The target was a toxin from Deltaproteobacteria, possibly a single domain of it.

Target sequence: MEFEWDSEKSRFNKIKHDVSFEEAIAVWENIHMEVRNLAHSEDTEKRSATMGWIGKKLYVVIWTKRKNKIRIISVRRAREREEAIFFKKVQE

Starting minibinder sequence: GPDSPLSPSFAAYLIEEFEKFGADGERFLTAVLTNPNASINQLLDAYTVYEAERKAAGESPAARRRRLALYDLLAKVYFAIAAAEDDDDDD

Predicted starting complex, target first:
């Protein structure tokens, strides 16, 4: 699995959310859930969300597929509702 | 911004997907299209009641798959809204 990102956006994400895009790769290393093809906009670039662990905390990563790479767009701590979705999904 | 409406193409997608669930889907669809930011958490809570009712009624494997697919669609709406909020914060 290969990743890419805009380095300046990763730096801003670290300032805003205390997590870099490099750190975000960890969400794919353990049990995680994905919601693919979020058709939010009119453009052709569909986004996806992956939720998983970075250390002892749950995070949500927003990404898009580019060729064979995952392009990370943002990462932040999971909200309470998102944690509830995670635990329900991984137990069913 | 925090009040961004769903795009027209995403709304059309949701109409197609929720129609697959018949009357069960119609209620969820109407609420999502009317006020997605305010209603999606309420709909996820309402799903818990719906889930309990379907389990108590005795679900076939096919009925269970349909119920789980409905939950997946509600989660997809949630994350579509969340993804828009994340992008807009610094623009």
């Amino acid at each position: 699995m290969e990743f890419e990102w805009d380095s300046e956006k990763s730096r801003f994400n670290k300032i805003k959310h205390d997590v870099s895009f490099e750190e975000a790769i960890a969400v794919w290393e353990n049990i995680h859930m994905e919601v693919r093809n979020l058709a939010h906009s009119e453009d052709t670039e569909k986004r996806s969300a992956t939720m998983g662990w970075i250390g002892k905390k749950l995070y949500v990563v927003i990404w898009t597929k580019r060729k064979n790479k995952i392009r990370i767009i943002s990462v932040r701590r999971a909200r309470e509702r998102e944690e509830a979705i995670f635990f329900k999904k991984v137990q069913e | 911004g925090p009040d961004s409406p769903l795009s027209p193409s995403f709304a059309a997608y949701l109409i197609e997907e929720f129609e697959k669930f018949g009357a069960d889907g119609e209620r969820f669809l109407t609420a999502v299209l009317t006020n997605p930011n305010a209603s999606i958490n309420q709909l996820l809570d309402a799903y818990t009641v719906y889930e309990a009712e379907r389990k108590a009624a005795g679900e076939s494997p096919a009925a269970r798959r349909r119920r789980l697919a409905l939950y997946d669609l509600l989660a997809k709406v949630y994350f579509a809204i969340a993804a828009a909020e994340d992008d807009d914060d610094d623009d």

All structures and binding outcomes here were computed, not measured.

The first variant carried K76P. In helix 4 of the binder, Lys76 lay against the target's Val35 and hydrogen-bonded to the backbone of Arg36 and Asn37. Predicted binding trailed that of the starting design, which remained the incumbent. Pro76 kept the Val35 contact but lost the hydrogen bonds, although binder Tyr78 gained one to target Glu82. Proline lacks a backbone amide hydrogen and probably unsettled the helix.

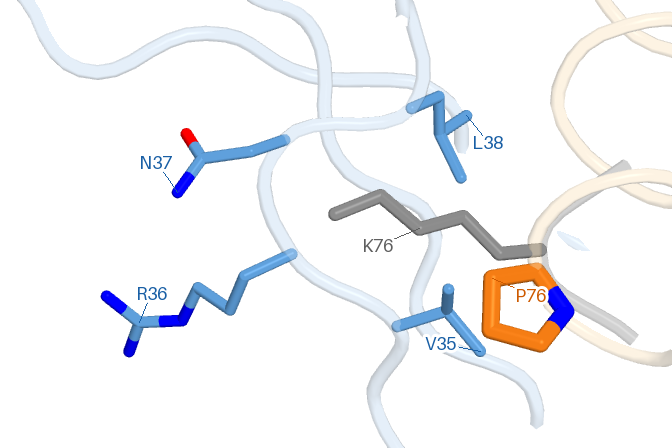
K76P beside target Val35, Arg36, Asn37 and Leu38, with the old side chain gray, the new one orange and target residues blue. Only one of the repeated predictions is pictured each time, with dashes for its possible hydrogen bonds; the description keeps to bonds found in a majority of the models.

Next came Y47D+Y71A+F79I. Binder Tyr47 touched target Lys88, Tyr71 touched target Ile85, Lys88 and Lys89, and Phe79 nestled among target Val35, Leu38, Met51, Val60, Glu82 and Ile85. By prediction, these edits made the binder far inferior to the incumbent. The variant could not be placed reliably on the target. Removing three aromatic rings probably cost too much nonpolar packing, though no single edit could be blamed.

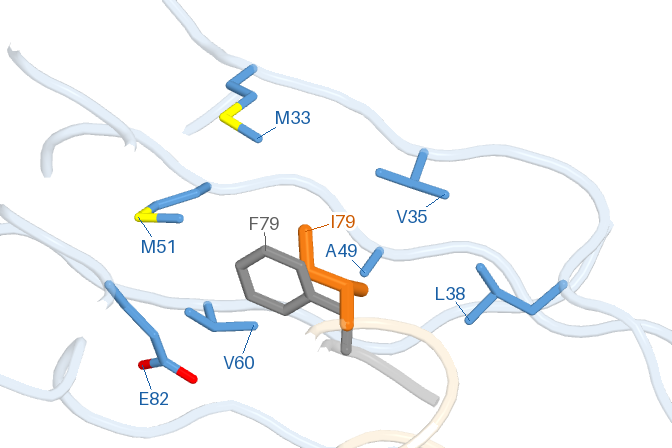
F79I among target residues including Val35, Leu38, Met51 and Val60.

A82F enlarged a helix 4 alanine that only grazed the target's Arg76, Arg79 and Glu82. Computed affinity was similar to the incumbent's, and the edit was not kept. The new ring rested on target Arg79, but this charged patch apparently offered little reward for added hydrophobic bulk.

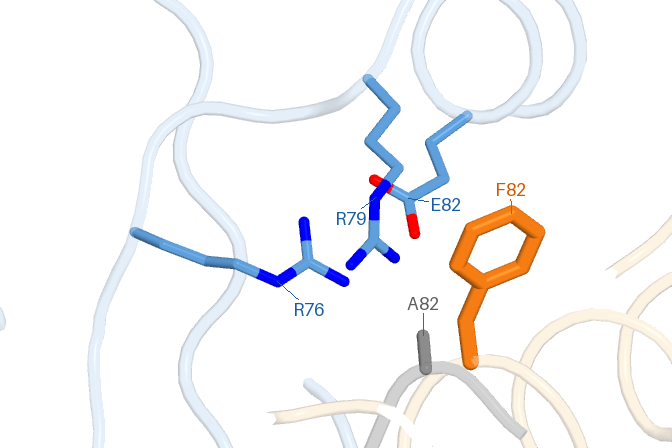
A82F near target Arg76, Arg79 and Glu82.

R64H replaced a helix 4 arginine in marginal contact with target Glu92. The predicted call was that it did essentially nothing to binding, so the incumbent stayed. His64 made no lasting contact with the target, and the arginine's loose association had probably been worth little.

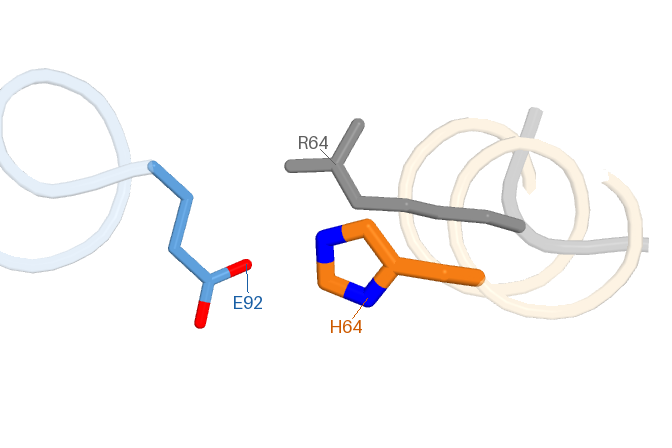
R64H with target Glu92.

Y78I changed a helix 4 tyrosine that lay across the target's Arg81, Glu82 and Ile85. Under this edit, modelled affinity went down, and the tyrosine was retained. Ile78 reached only Ile85, and the salt bridge from binder Asp45 to target Arg81 disappeared. A short, branched hydrocarbon seemed poorly suited to a site bordered by charged residues.

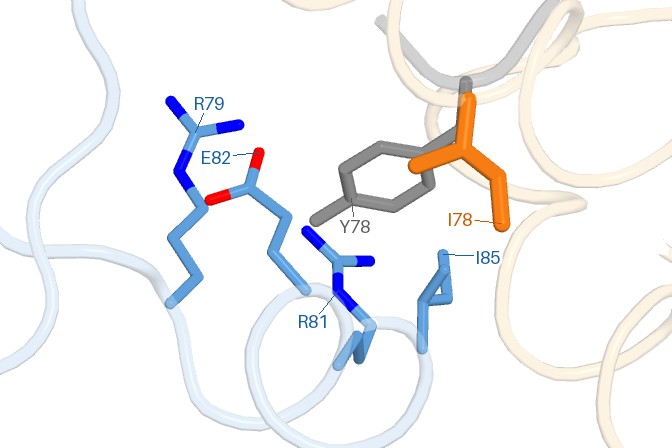
Y78I facing target Arg79, Arg81, Glu82 and Ile85.

A75L lengthened a helix 4 alanine that just brushed target Ile85. When it was introduced, the complex was predicted to be tighter, and this variant became the incumbent. Leu75 fitted against the target's Ile85 and Lys89, plausibly filling space that a methyl group had left empty. Elsewhere, binder Phe10 gained a backbone hydrogen bond with target His40, and binder Tyr78 bonded to target Glu82, while the binder's Lys76 and Phe79 gave up some packing.

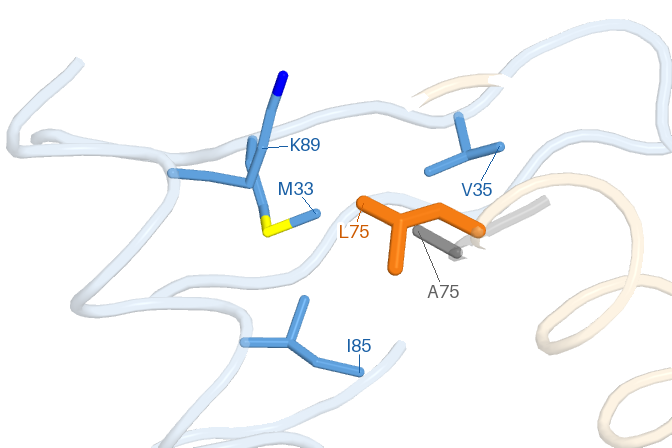
A75L with target Met33, Val35, Ile85 and Lys89.

A57K+K76R+Y78L followed. Binder Ala57, in helix 3, had no regular partner; Lys76 met target Leu38 and the backbone of Arg36 and Asn37; Tyr78 engaged target Glu82 and Ile85. Predicted binding fell far behind the incumbent's, and the set was discarded. Lys57 stayed clear of the target, Arg76 contacted target Val35 and Asn37, and Leu78 scarcely reached target Ile85. Losing Glu82 echoed Y78I and may have contributed, but the edits were not tested separately.

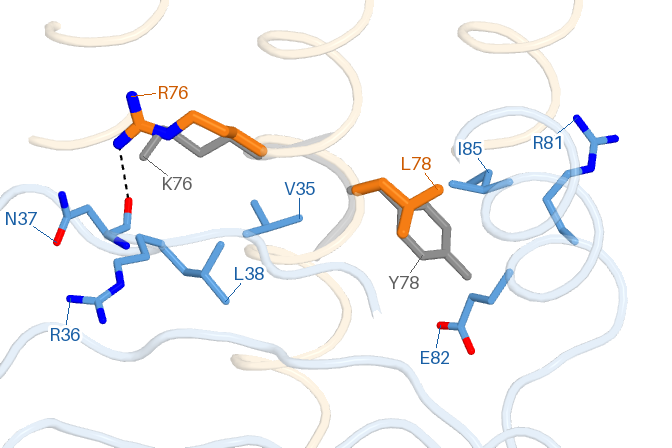
K76R and Y78L with target residues including Val35, Asn37, Glu82 and Ile85.

L44F altered a helix 3 leucine that leaned on target Arg81. The prediction put the variant on par with the incumbent, which was kept. Phe44 touched target Ile85 as well as Arg81, but binder Asp45 lost its salt bridge to that arginine and binder Phe10 lost its backbone hydrogen bond. The gains and losses may have cancelled.

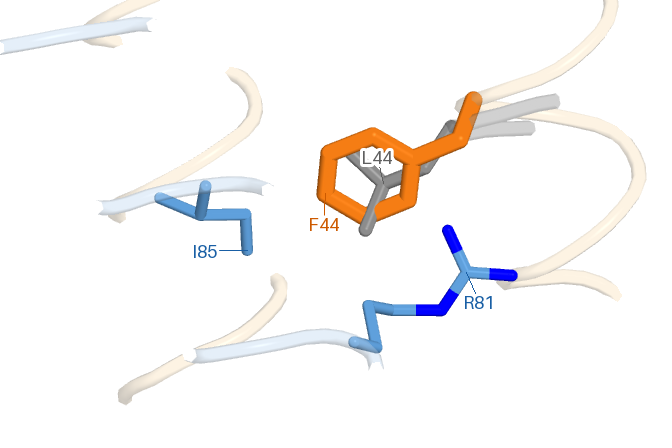
L44F beside target Arg81 and Ile85.

A82Q revisited the binder alanine at the fringe of target Arg76, Arg79 and Glu82. Expected affinity was similar to the incumbent's, and the alanine stayed. Gln82 hydrogen-bonded to Arg79, while the binder's Ser9 and Phe10 lost hydrogen bonds to target His40. With neither an aromatic nor a polar replacement helping, this position looked tolerant but unrewarding.

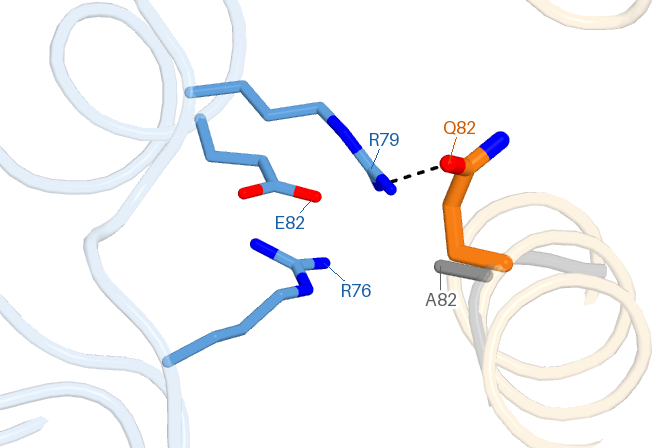
A82Q near target Arg76, Arg79 and Glu82.

E51P+Y71F+A83F changed binder Glu51, which formed a salt bridge with target Lys88; Tyr71, which lay along target Lys88 and Lys89; and Ala83, which touched target Ile62. The predicted call was sharply reduced binding, and none was carried forward. Pro51 exchanged the salt bridge for contact with target Gln91 and Glu92, Phe71 kept only Lys89, and Phe83 met target Arg47 and Ile62. The lost charge pair, a proline in helix 3 or crowding around Phe83 could each have been responsible.

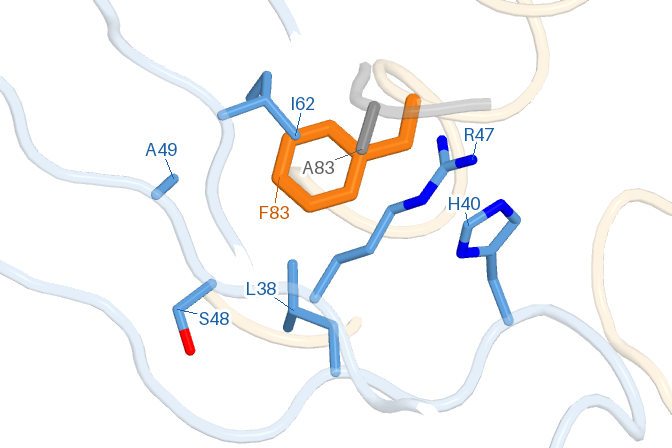
A83F among target residues including Leu38, His40, Arg47 and Ile62.

F10Y+D45M+D86A spanned three helices. Binder Phe10 contacted target Leu38, Ala39 and His40, while Asp45 and Asp86 formed salt bridges with target Arg81 and Arg76, respectively. Under these edits, computed affinity dropped steeply, leaving the incumbent in place. Tyr10 hardly reached His40, Met45 had no consistent partner, and Ala86 touched target Ile62. Removing two acids that faced arginines was a likely cost, as was the loosening of helix 1. New salt bridges from binder Arg64 and Arg67 to target Glu92 evidently did not compensate.

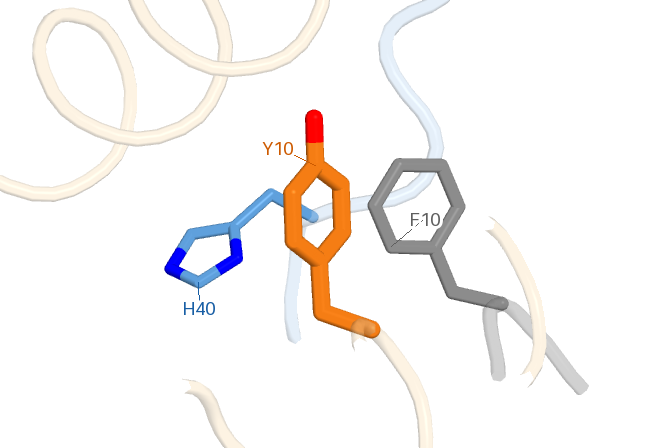
F10Y near target His40, with the old binder laid onto the new pose.

Y78R replaced the binder tyrosine that hydrogen-bonded to target Glu82 and lay against both it and Ile85. With this edit, the modelled complex was tighter, and the variant became the incumbent. Arg78 formed a salt bridge with Glu82 despite the like charge of target Arg79 nearby. Binder Leu75 picked up target Val35, though helix 1 lost hydrogen bonds to target His40. Taken with the isoleucine and leucine variants, this suggested that the site favored a long side chain with a polar tip able to engage Glu82.

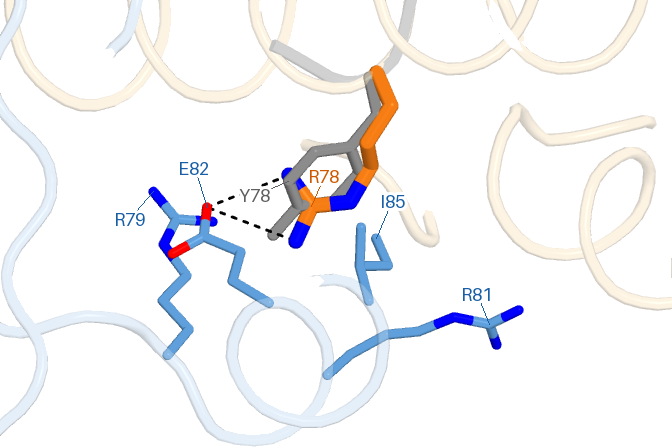
Y78R facing target Arg79, Arg81, Glu82 and Ile85.

Y47Q+L68E+L75H came next. Binder Tyr47 and Leu68 only skimmed target Lys88 and Glu92, respectively, whereas Leu75 sat against target Val35 and Ile85. The binder was predicted to be far inferior to the incumbent and was set aside. No trustworthy bound arrangement emerged, so new contacts could not be read. A polar histidine between hydrophobic residues and an acid near Glu92 were both plausible liabilities.

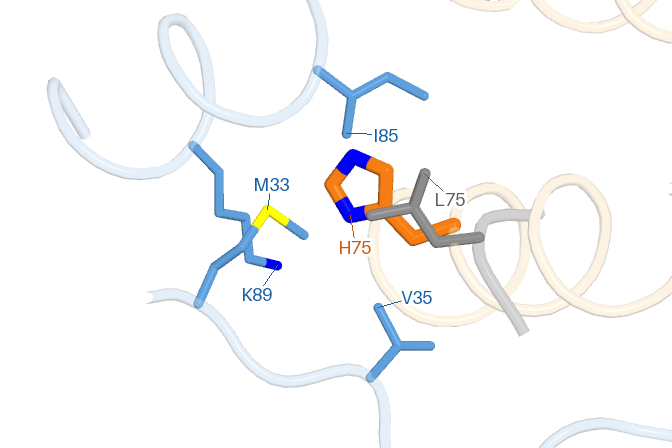
L75H with target Met33, Val35, Ile85 and Lys89, the variant laid onto the earlier design's pose.

D90N neutralized an aspartate near the binder's C-terminus that lightly touched target Lys16. Predicted affinity was similar to the incumbent's, and the variant was not adopted. Asn90 held no persistent contact with the target, consistent with a peripheral position whose charge mattered little on its own.

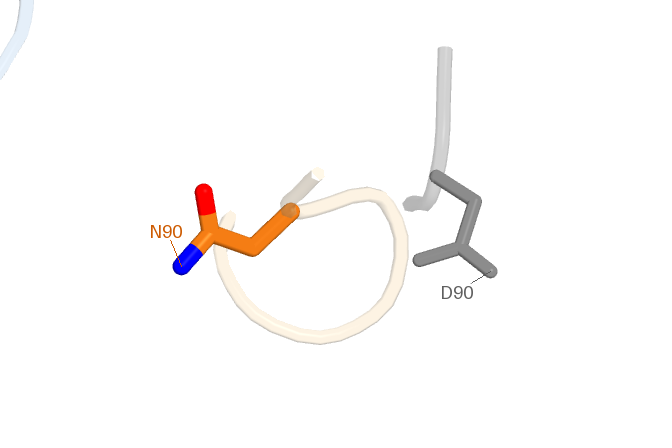
D90N with the old binder laid onto the new pose and no target residue close enough to draw.

L29K+L33E+D90N joined that edit, at the aspartate near target Lys16, to changes at two helix 2 leucines that had no stable target contact. The predicted call was enhanced binding, and all three edits entered the incumbent. Lys29 and Glu33 remained off the interface, and Asn90 merely grazed the target's Lys16 and His17, so the contacts did not explain the gain. Since D90N alone had been neutral, the helix 2 edits probably mattered, perhaps through an effect on the binder's own fold or surface.

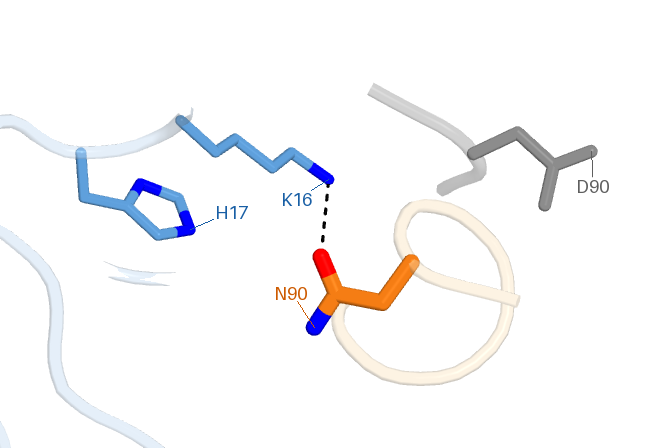
D90N near target Lys16 and His17.

K76V changed the binder lysine that now rested on target Val35 and Ala39 and shared a backbone hydrogen bond with the latter. Modelled affinity held steady, and the incumbent was retained. Val76 lay against target Val35 and Leu38 without that hydrogen bond. Nonpolar contact thus seemed sufficient here, supporting the idea that proline had suffered mainly from its effect on the backbone.

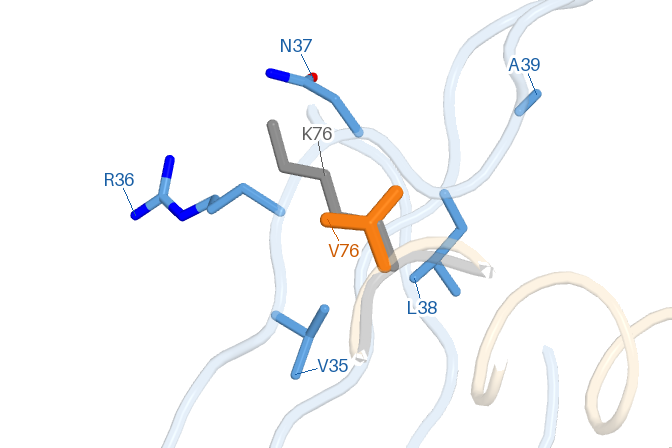
K76V beside target Val35, Arg36, Asn37, Leu38 and Ala39.

The best design overall carried L29K+L33E+A75L+Y78R+D90N. It was predicted to bind far better than the starting design, and its interface was modelled with confidence.

Final sequence: GPDSPLSPSFAAYLIEEFEKFGADGERFKTAVETNPNASINQLLDAYTVYEAERKAAGESPAARRRRLALYDLLLKVRFAIAAAEDDDDND

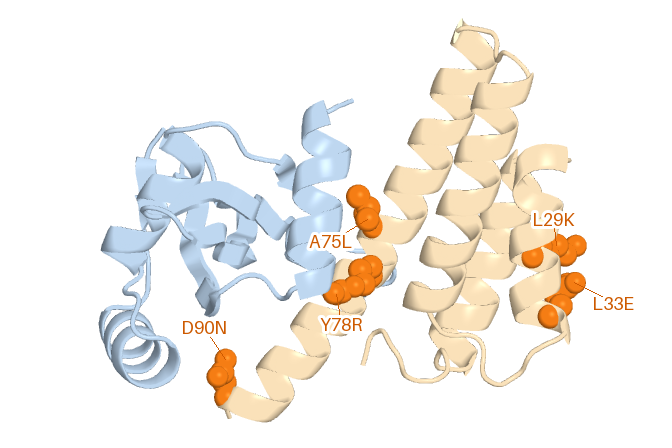
The whole final complex, with the target pale blue, the binder pale orange and side chains that differ from the start as orange spheres.

For this target, the predictions favored a hydrophobic center on binder helix 4, ringed by complementary charges. Phe79 occupied the patch formed by target Val35, Leu38, Ala49, Met51 and Val60, although it was never edited alone. The clearest single-edit preferences were leucine at binder position 75, against target Val35, Ile85 and Lys89, and arginine at position 78, paired with target Glu82. Around them, binder acids met target bases: Asp45 with Arg81, Glu51 with Lys88, Asp72 with Lys89, Glu85 with Arg79, Asp86 with Arg76 and Arg79, and Asp87 with Arg47. Binder aromatics completed the surface, with Phe10 and Tyr13 at target His40 and Tyr71 at target Lys88.

Binder positions 44, 64 and 82 accepted the replacements tried without predicted gain, as did position 76 with valine. The predictions disfavored proline at 76 and a shorter aliphatic residue at 78. On the less specific evidence of combined edits, they also argued against stripping the interface aromatics, removing the salt-bridging acids or putting a polar side chain at 75.